How does an antibody get a grip on a surface where oily side chains sit among charged and polar ones? That is the problem at this site on a polyketide cyclase from Terasakiella. Methionines and leucines lie beside acids, bases and histidines, and a loop offers bare backbone. Any polar group we bury must give up its water, and any side chain we add must find room.

Here is the target: MYVNSKSLTVNVSAEKLFNFLSTPENLPKWAINYCHSIQKDGDVYRIHGPMGESYFHIKADAQSGVIDMYGGSSKDTLHPFPSRVVTLPDGSAHLTMTCVMMEDLSEDDIKKLEQSFAEEFDMLRQQVTA

And here is the starting antibody Fv: VH: EVQLVESGGGLIQPGGSLRLSCVVSGFIFRFSAISWIRQAPGKGLEWVSVIIFGGVTHYADSVKGRFTISRDSSQNTLYLQMNSLRAEDTAVYYCARDEPYLDAWGQGTLVTVSS VL: DIQMTQSPSPLSASVGDRVTITCQASQDIYNFLNWYQQKPGKAPKLLIHDASTLQAGVPSRFSGSGSGTDFTFTISSLQPEDIATYYCQQFDKYPETFGGGTKVEIK

This is the structural model for those sequences.
Amino acid sequence: MYVNSKSLTVNVSAEKLFNFLSTPENLPKWAINYCHSIQKDGDVYRIHGPMGESYFHIKADAQSGVIDMYGGSSKDTLHPFPSRVVTLPDGSAHLTMTCVMMEDLSEDDIKKLEQSFAEEFDMLRQQVTA
Amino acid sequence: EVQLVESGGGLIQPGGSLRLSCVVSGFIFRFSAISWIRQAPGKGLEWVSVIIFGGVTHYADSVKGRFTISRDSSQNTLYLQMNSLRAEDTAVYYCARDEPYLDAWGQGTLVTVSS
Amino acid sequence: DIQMTQSPSPLSASVGDRVTITCQASQDIYNFLNWYQQKPGKAPKLLIHDASTLQAGVPSRFSGSGSGTDFTFTISSLQPEDIATYYCQQFDKYPETFGGGTKVEIK
């Protein structure tokens, strides 16, 4: 089992970061190693990317700053990627996001995966500060 | 550098079985969607099968129930088990990374089904 | 299954001609369509993805357009090295499907 929690501090309001992340159409703009394209399909989204066709959904609560992203290869078996955006005392935004994978990963695979996450968080920073 | 290398093709009689292999490198194989595509001599391309994240598989109708795609992530190897082979299964078989564009292809391996 | 109808099936043109190949899907596939070039004895090569996005390293004389069910692939000025068979491929839903191919020849 692989568990990774990542965080990002960015000098924008928490509202701006929250609104960007909670908008499914923004996913291919930052999650570039997960989502190449996205299309609404009723109450969920279909995505295409390196992992094949999958489904995506967001439950977000602006009051708490919680953004629960759900993904999976079936509409009926979606797994959460929990995240939360909070305001720091200096007015900047702070995001935490947790990824859980049940597979046993080699050290080399873990390095590649963590580099992929770092790239996506860098893209997210660029998108919200532009 | 992304590389895919197929092997295991050959001559087989109708009704026989054959297992193709595709050894990959240069990407995270365990999470990636990888497809088999075939081309009969002088004919067009036919998508055969994919394995995607979570071990989920999909097949063309022409091969359902006869072919099984699988992978061994510890050996970076994709397999296609072909059973109950027919003359119309004669083709060059390619493996390809499916991102969802087929942007990296192997060189192919020839399967000939003939009495 | 999504059927892909590609035309013309064979095509003859002169060097310098504008070449147009069409592909029609049996249902809406949005922009989830790719174009491939295949030369004899070789694996196919991706030219265009998502209907209109040119793959890196592909010459700008190649282009694609369309969405929904009707798609067009264009070579703005045919070169001798463009003699090949061209395929469209939808990836909206599994099973993925290819068009029947268009063999482009120089007359």

Every structure and outcome you will meet is a model's prediction, plausible but untested by experiment. Numbering runs sequentially along each chain. I label antibody residues heavy-chain or light-chain, and compare each candidate with the working design, the best so far.

We begin with heavy-chain A33L. The alanine's backbone hydrogen-bonds to that of target P50. What this mutation is predicted to do to binding is reduce it sharply. The model cannot settle on a bound arrangement. With the backbones so close, there is probably no room for leucine.

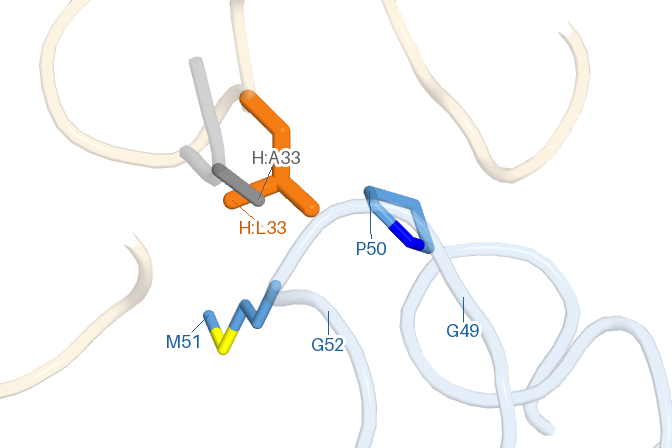
Heavy-chain A33L beside target P50 and M51, with the old side chain gray, the new one orange and target residues blue. In every panel, a dashed line is a polar contact in that particular model; the description keeps to bonds found in a majority of the models.

Next comes heavy-chain F31L/A33R. The phenylalanine rests against target M51, M101, L105 and L113, while the alanine holds P50. Predicted affinity is greatly diminished, and again no reliable complex emerges. Crowding at position 33 would be explanation enough, so we cannot judge the leucine.

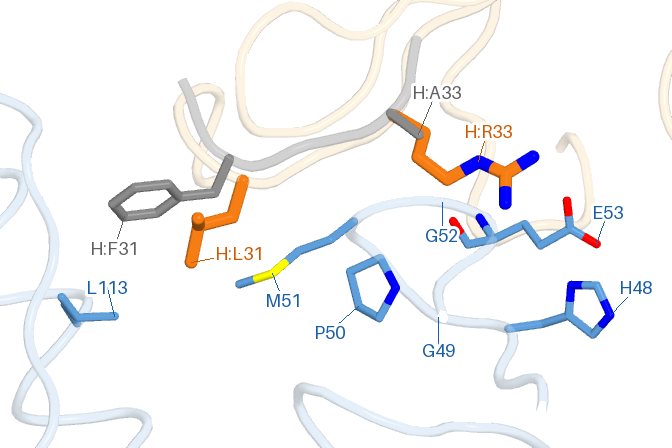
Heavy-chain F31L/A33R, overlaid on the earlier pose, near target P50, M51 and L113.

Now take heavy-chain I52F, where isoleucine lies against target G52 and S73. Modelled affinity falls steeply, with no trustworthy placement of the antibody. Glycine lets a partner come very close, and a rigid ring may be too bulky for that approach.

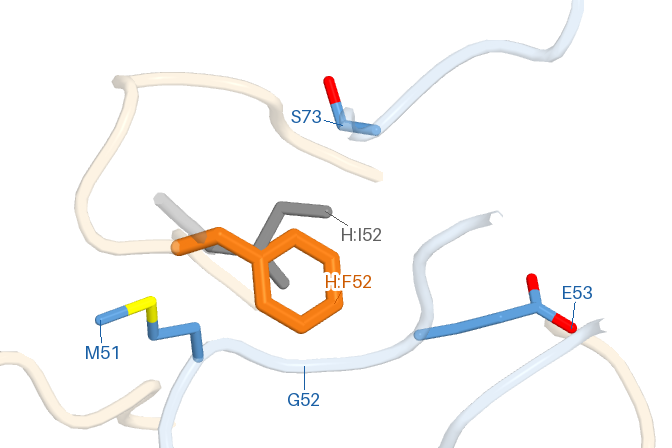
Heavy-chain I52F, overlaid on the earlier pose, near target G52 and S73.

Light-chain F32T replaces a ring that contacts target S37 and H48. This candidate is probably about as good a binder as the working design. Threonine only grazes target Q39, which suggests the ring's packing contributes little here. With nothing gained, we keep phenylalanine.

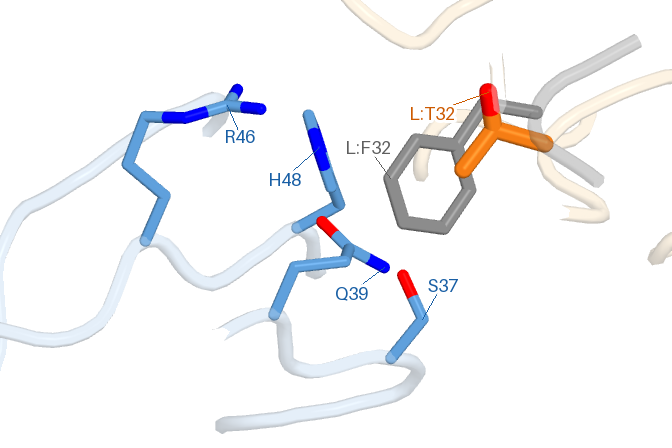
Light-chain F32T with target S37, Q39 and H48.

Consider heavy-chain R30N/A33H. The arginine touches target E103 and L105, hydrogen-bonds to the D104 backbone and forms a salt bridge with D109; the alanine sits at P50. The pair is predicted to leave a far poorer binder, whose position is uncertain. Either mutation could be responsible, but enlarging residue 33 is becoming a common thread.

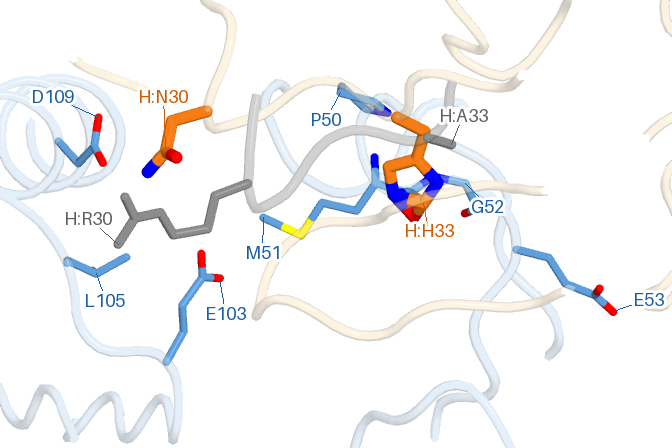
Heavy-chain R30N/A33H near target P50, E103 and D109.

In light-chain F91L/Y94R, the original phenylalanine meets target H48, and the tyrosine leans on target E53 and hydrogen-bonds to its backbone. The computed effect is a large loss of binding, without a credible complex. Arginine near glutamate sounds attractive, but perhaps it cannot replace the fit of these rings. We cannot separate the two mutations.

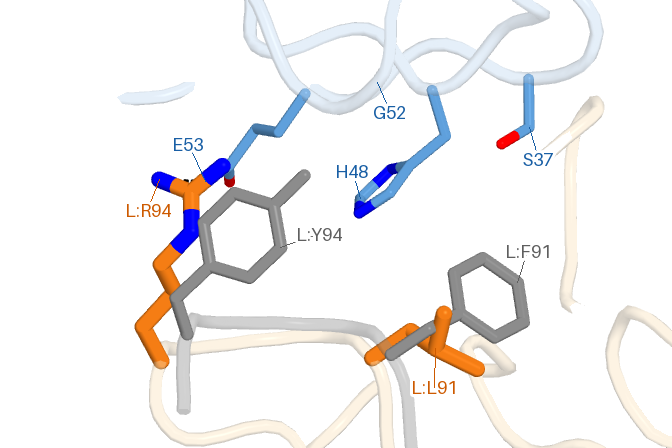
Light-chain F91L/Y94R near target H48 and E53.

Light-chain K93P changes a lysine that just brushes target R46 and E53. Predicted affinity is retained. Proline still skims E53, while neighboring light-chain D92 loses its backbone hydrogen bond to R46 and ends up near E53's like charge. Those apparent costs do not show in the outcome, and the working design stands.

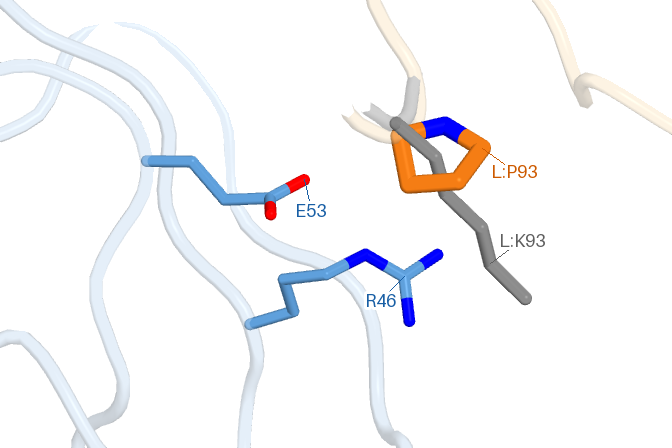
Light-chain K93P with target R46 and E53.

Now we pair heavy-chain F31S with light-chain Y30K. The phenylalanine occupies the methionine and leucine patch, and the tyrosine contacts target Q39. Expected affinity drops a long way, and the model finds no dependable pose. A small, polar serine would cover that oily patch poorly, though the lysine may also matter.

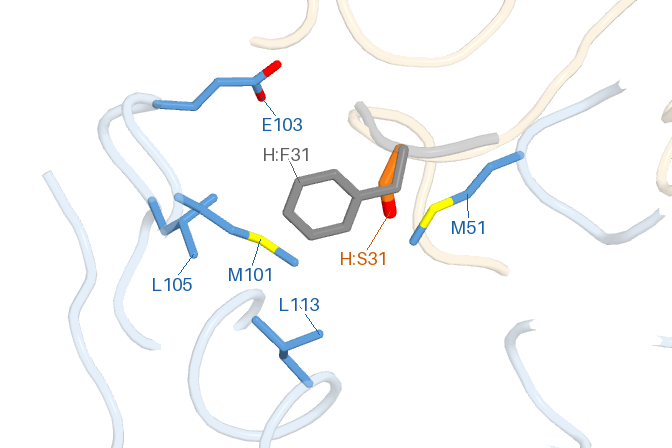
Heavy-chain F31S, overlaid on the earlier pose, near target M51, M101, L105 and L113.

Our next candidate combines heavy-chain F53Y with light-chain Y30T. The phenylalanine lies on target M51, with their backbones hydrogen-bonded, and the light-chain tyrosine meets Q39. This is probably the stronger binder, and it becomes the working design. The new tyrosine preserves the M51 contacts, packs against and hydrogen-bonds to target E103, and adds a backbone hydrogen bond to S73. Threonine hardly reaches Q39. The added polar contacts are a plausible cause, although neither mutation is tested alone.

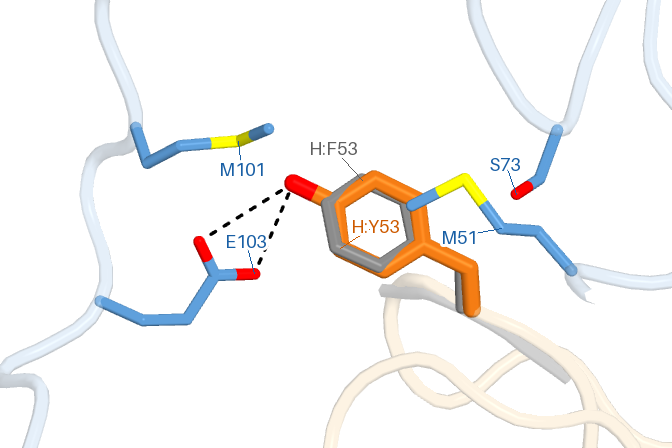
Heavy-chain F53Y with target M51, S73 and E103.

Heavy-chain Y101F removes a hydroxyl from a residue that both packs against and hydrogen-bonds to target H36. It is predicted to make a better binder, so we carry it forward. The ring stays on H36, but the hydrogen bond goes, as does the salt bridge from heavy-chain R30 to target D109. These losses do not explain a gain. Possibly the hydroxyl never repaid the cost of leaving water.

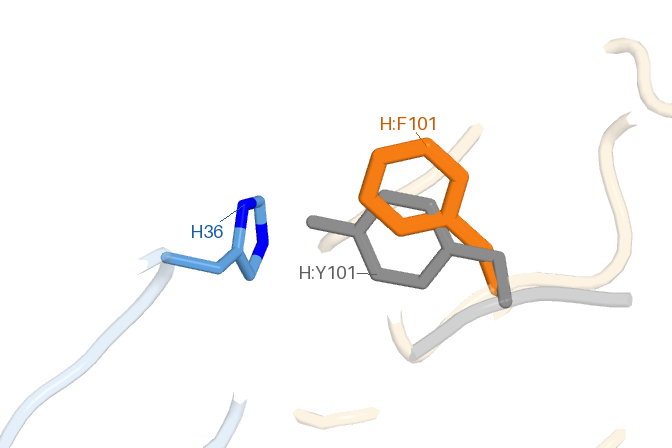
Heavy-chain Y101F beside target H36.

With heavy-chain E99K we reverse the charge of a residue lying against target P50. What this does to modelled binding is improve it, and lysine joins the working design. It too lies against P50, with no new salt bridge. The site's acidic residues may favor a positive charge at longer range, but the contacts cannot tell us.

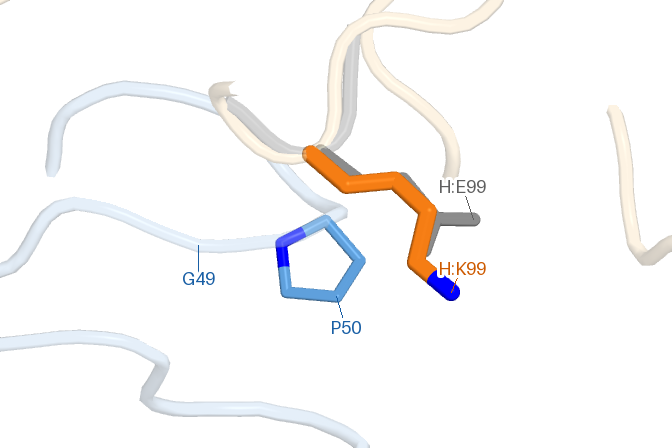
Heavy-chain E99K with target G49 and P50.

Then comes heavy-chain R30I with light-chain K93Y. In the current model, the arginine touches target E103 and once more pairs with D109, while the lysine scarcely reaches R46. Predicted affinity is about unchanged, so we adopt neither. Isoleucine keeps the E103 contact without the salt bridge, and tyrosine packs against and hydrogen-bonds to R46. A loss and a gain may cancel, or both may be minor.

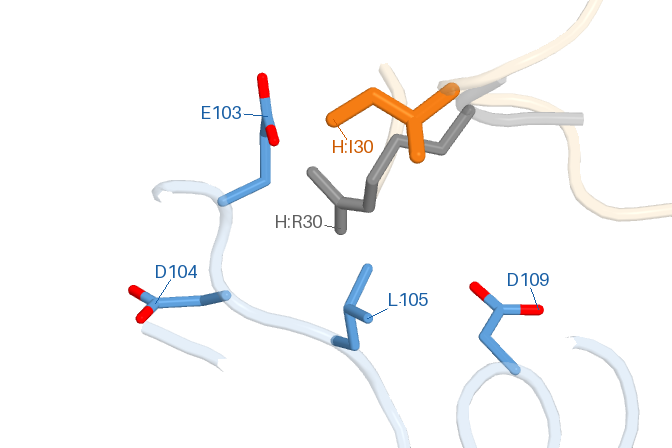
Heavy-chain R30I near target E103 and D109.

We revisit heavy-chain I52F in this updated background, where isoleucine rests on target G52. Computed affinity falls. The ring contacts G52 and E53, and light-chain Y94 gains contact with target H48. However, heavy-chain F31 loses target L113, and light-chain F32 loses Q39 and H48. The extra bulk seems to shift the whole fit, consistent with our earlier suspicion.

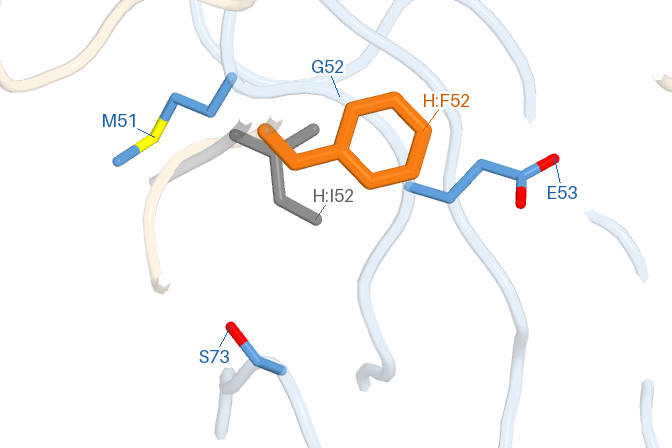
Heavy-chain I52F with target G52, E53 and S73.

Now heavy-chain R30A/F31L. The arginine contacts target E103 and D109, and the phenylalanine covers M51, M101, L105 and L113. This candidate is probably the stronger binder, and we keep both mutations. Alanine gives up the salt bridge and only brushes E103 and L105. Leucine leaves M51, adds E103 and holds the rest of the patch, where its flexible shape may fit better. Credit belongs to the pair, but the result suggests that arginine was the trouble in F31L/A33R.

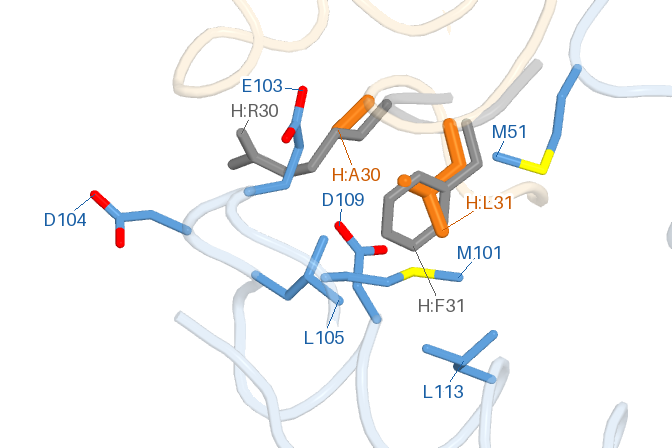
Heavy-chain R30A/F31L with target M101, E103, L105, D109 and L113.

Light-chain D92T/Y94W changes two polar contacts. The aspartate forms a salt bridge with target R46 and backbone hydrogen bonds to R46 and H48, while the tyrosine holds the E53 backbone. We predict a far poorer binder and leave it behind. Threonine barely reaches H48, and tryptophan barely reaches E53. Light-chain F32 and F91 also lose H48, and heavy-chain Y53 loses its bond to S73. Removing the charge, enlarging the ring, or both together apparently loosen a wider network.

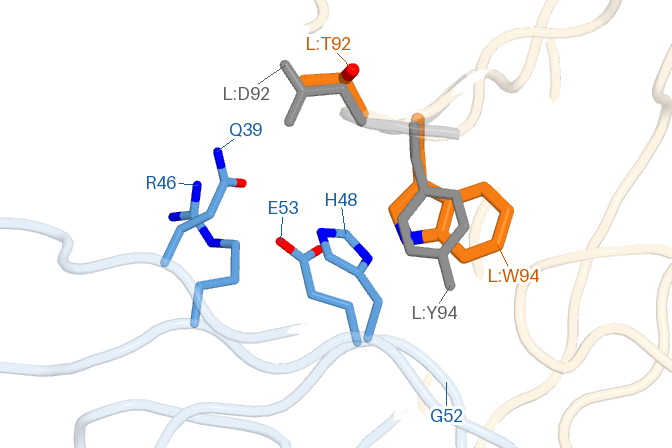
Light-chain D92T/Y94W with target R46, H48 and E53.

So the best design carries heavy-chain R30A/F31L/F53Y/E99K/Y101F and light-chain Y30T. It is predicted to bind far better than the start, and the model is confident of its interface.

Here is its sequence: VH: EVQLVESGGGLIQPGGSLRLSCVVSGFIFALSAISWIRQAPGKGLEWVSVIIYGGVTHYADSVKGRFTISRDSSQNTLYLQMNSLRAEDTAVYYCARDKPFLDAWGQGTLVTVSS VL: DIQMTQSPSPLSASVGDRVTITCQASQDITNFLNWYQQKPGKAPKLLIHDASTLQAGVPSRFSGSGSGTDFTFTISSLQPEDIATYYCQQFDKYPETFGGGTKVEIK

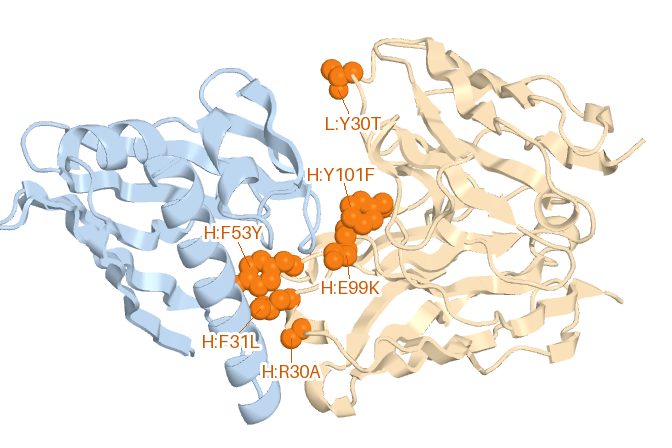
The final complex, with the target pale blue, the antibody pale orange and mutated side chains as orange spheres.

What, then, does this target want? Around its P50 to G52 loop, the predictions favor a close approach: small alanine at heavy-chain 33, isoleucine at 52, and tyrosine at 53, with backbone hydrogen bonds from 33 and 53. They favor a hydrophobic residue such as leucine at heavy-chain 31, against target M101, L105 and L113, with heavy-chain I28 alongside. Phenylalanine beats tyrosine at heavy-chain 101, beside target H36, and lysine beats glutamate at heavy-chain 99.

On the other side, the predictions favor keeping light-chain F91, D92 and Y94 against target H48, R46 and E53, although those residues were only changed in pairs. Position 30 of each chain and light-chain 32 and 93 appear more forgiving. They argue against bulk at heavy-chain 33 or 52 and, less certainly, a small polar residue at heavy-chain 31. Nor is every polar contact worth protecting: here, predicted binding can improve even as a hydrogen bond or salt bridge disappears.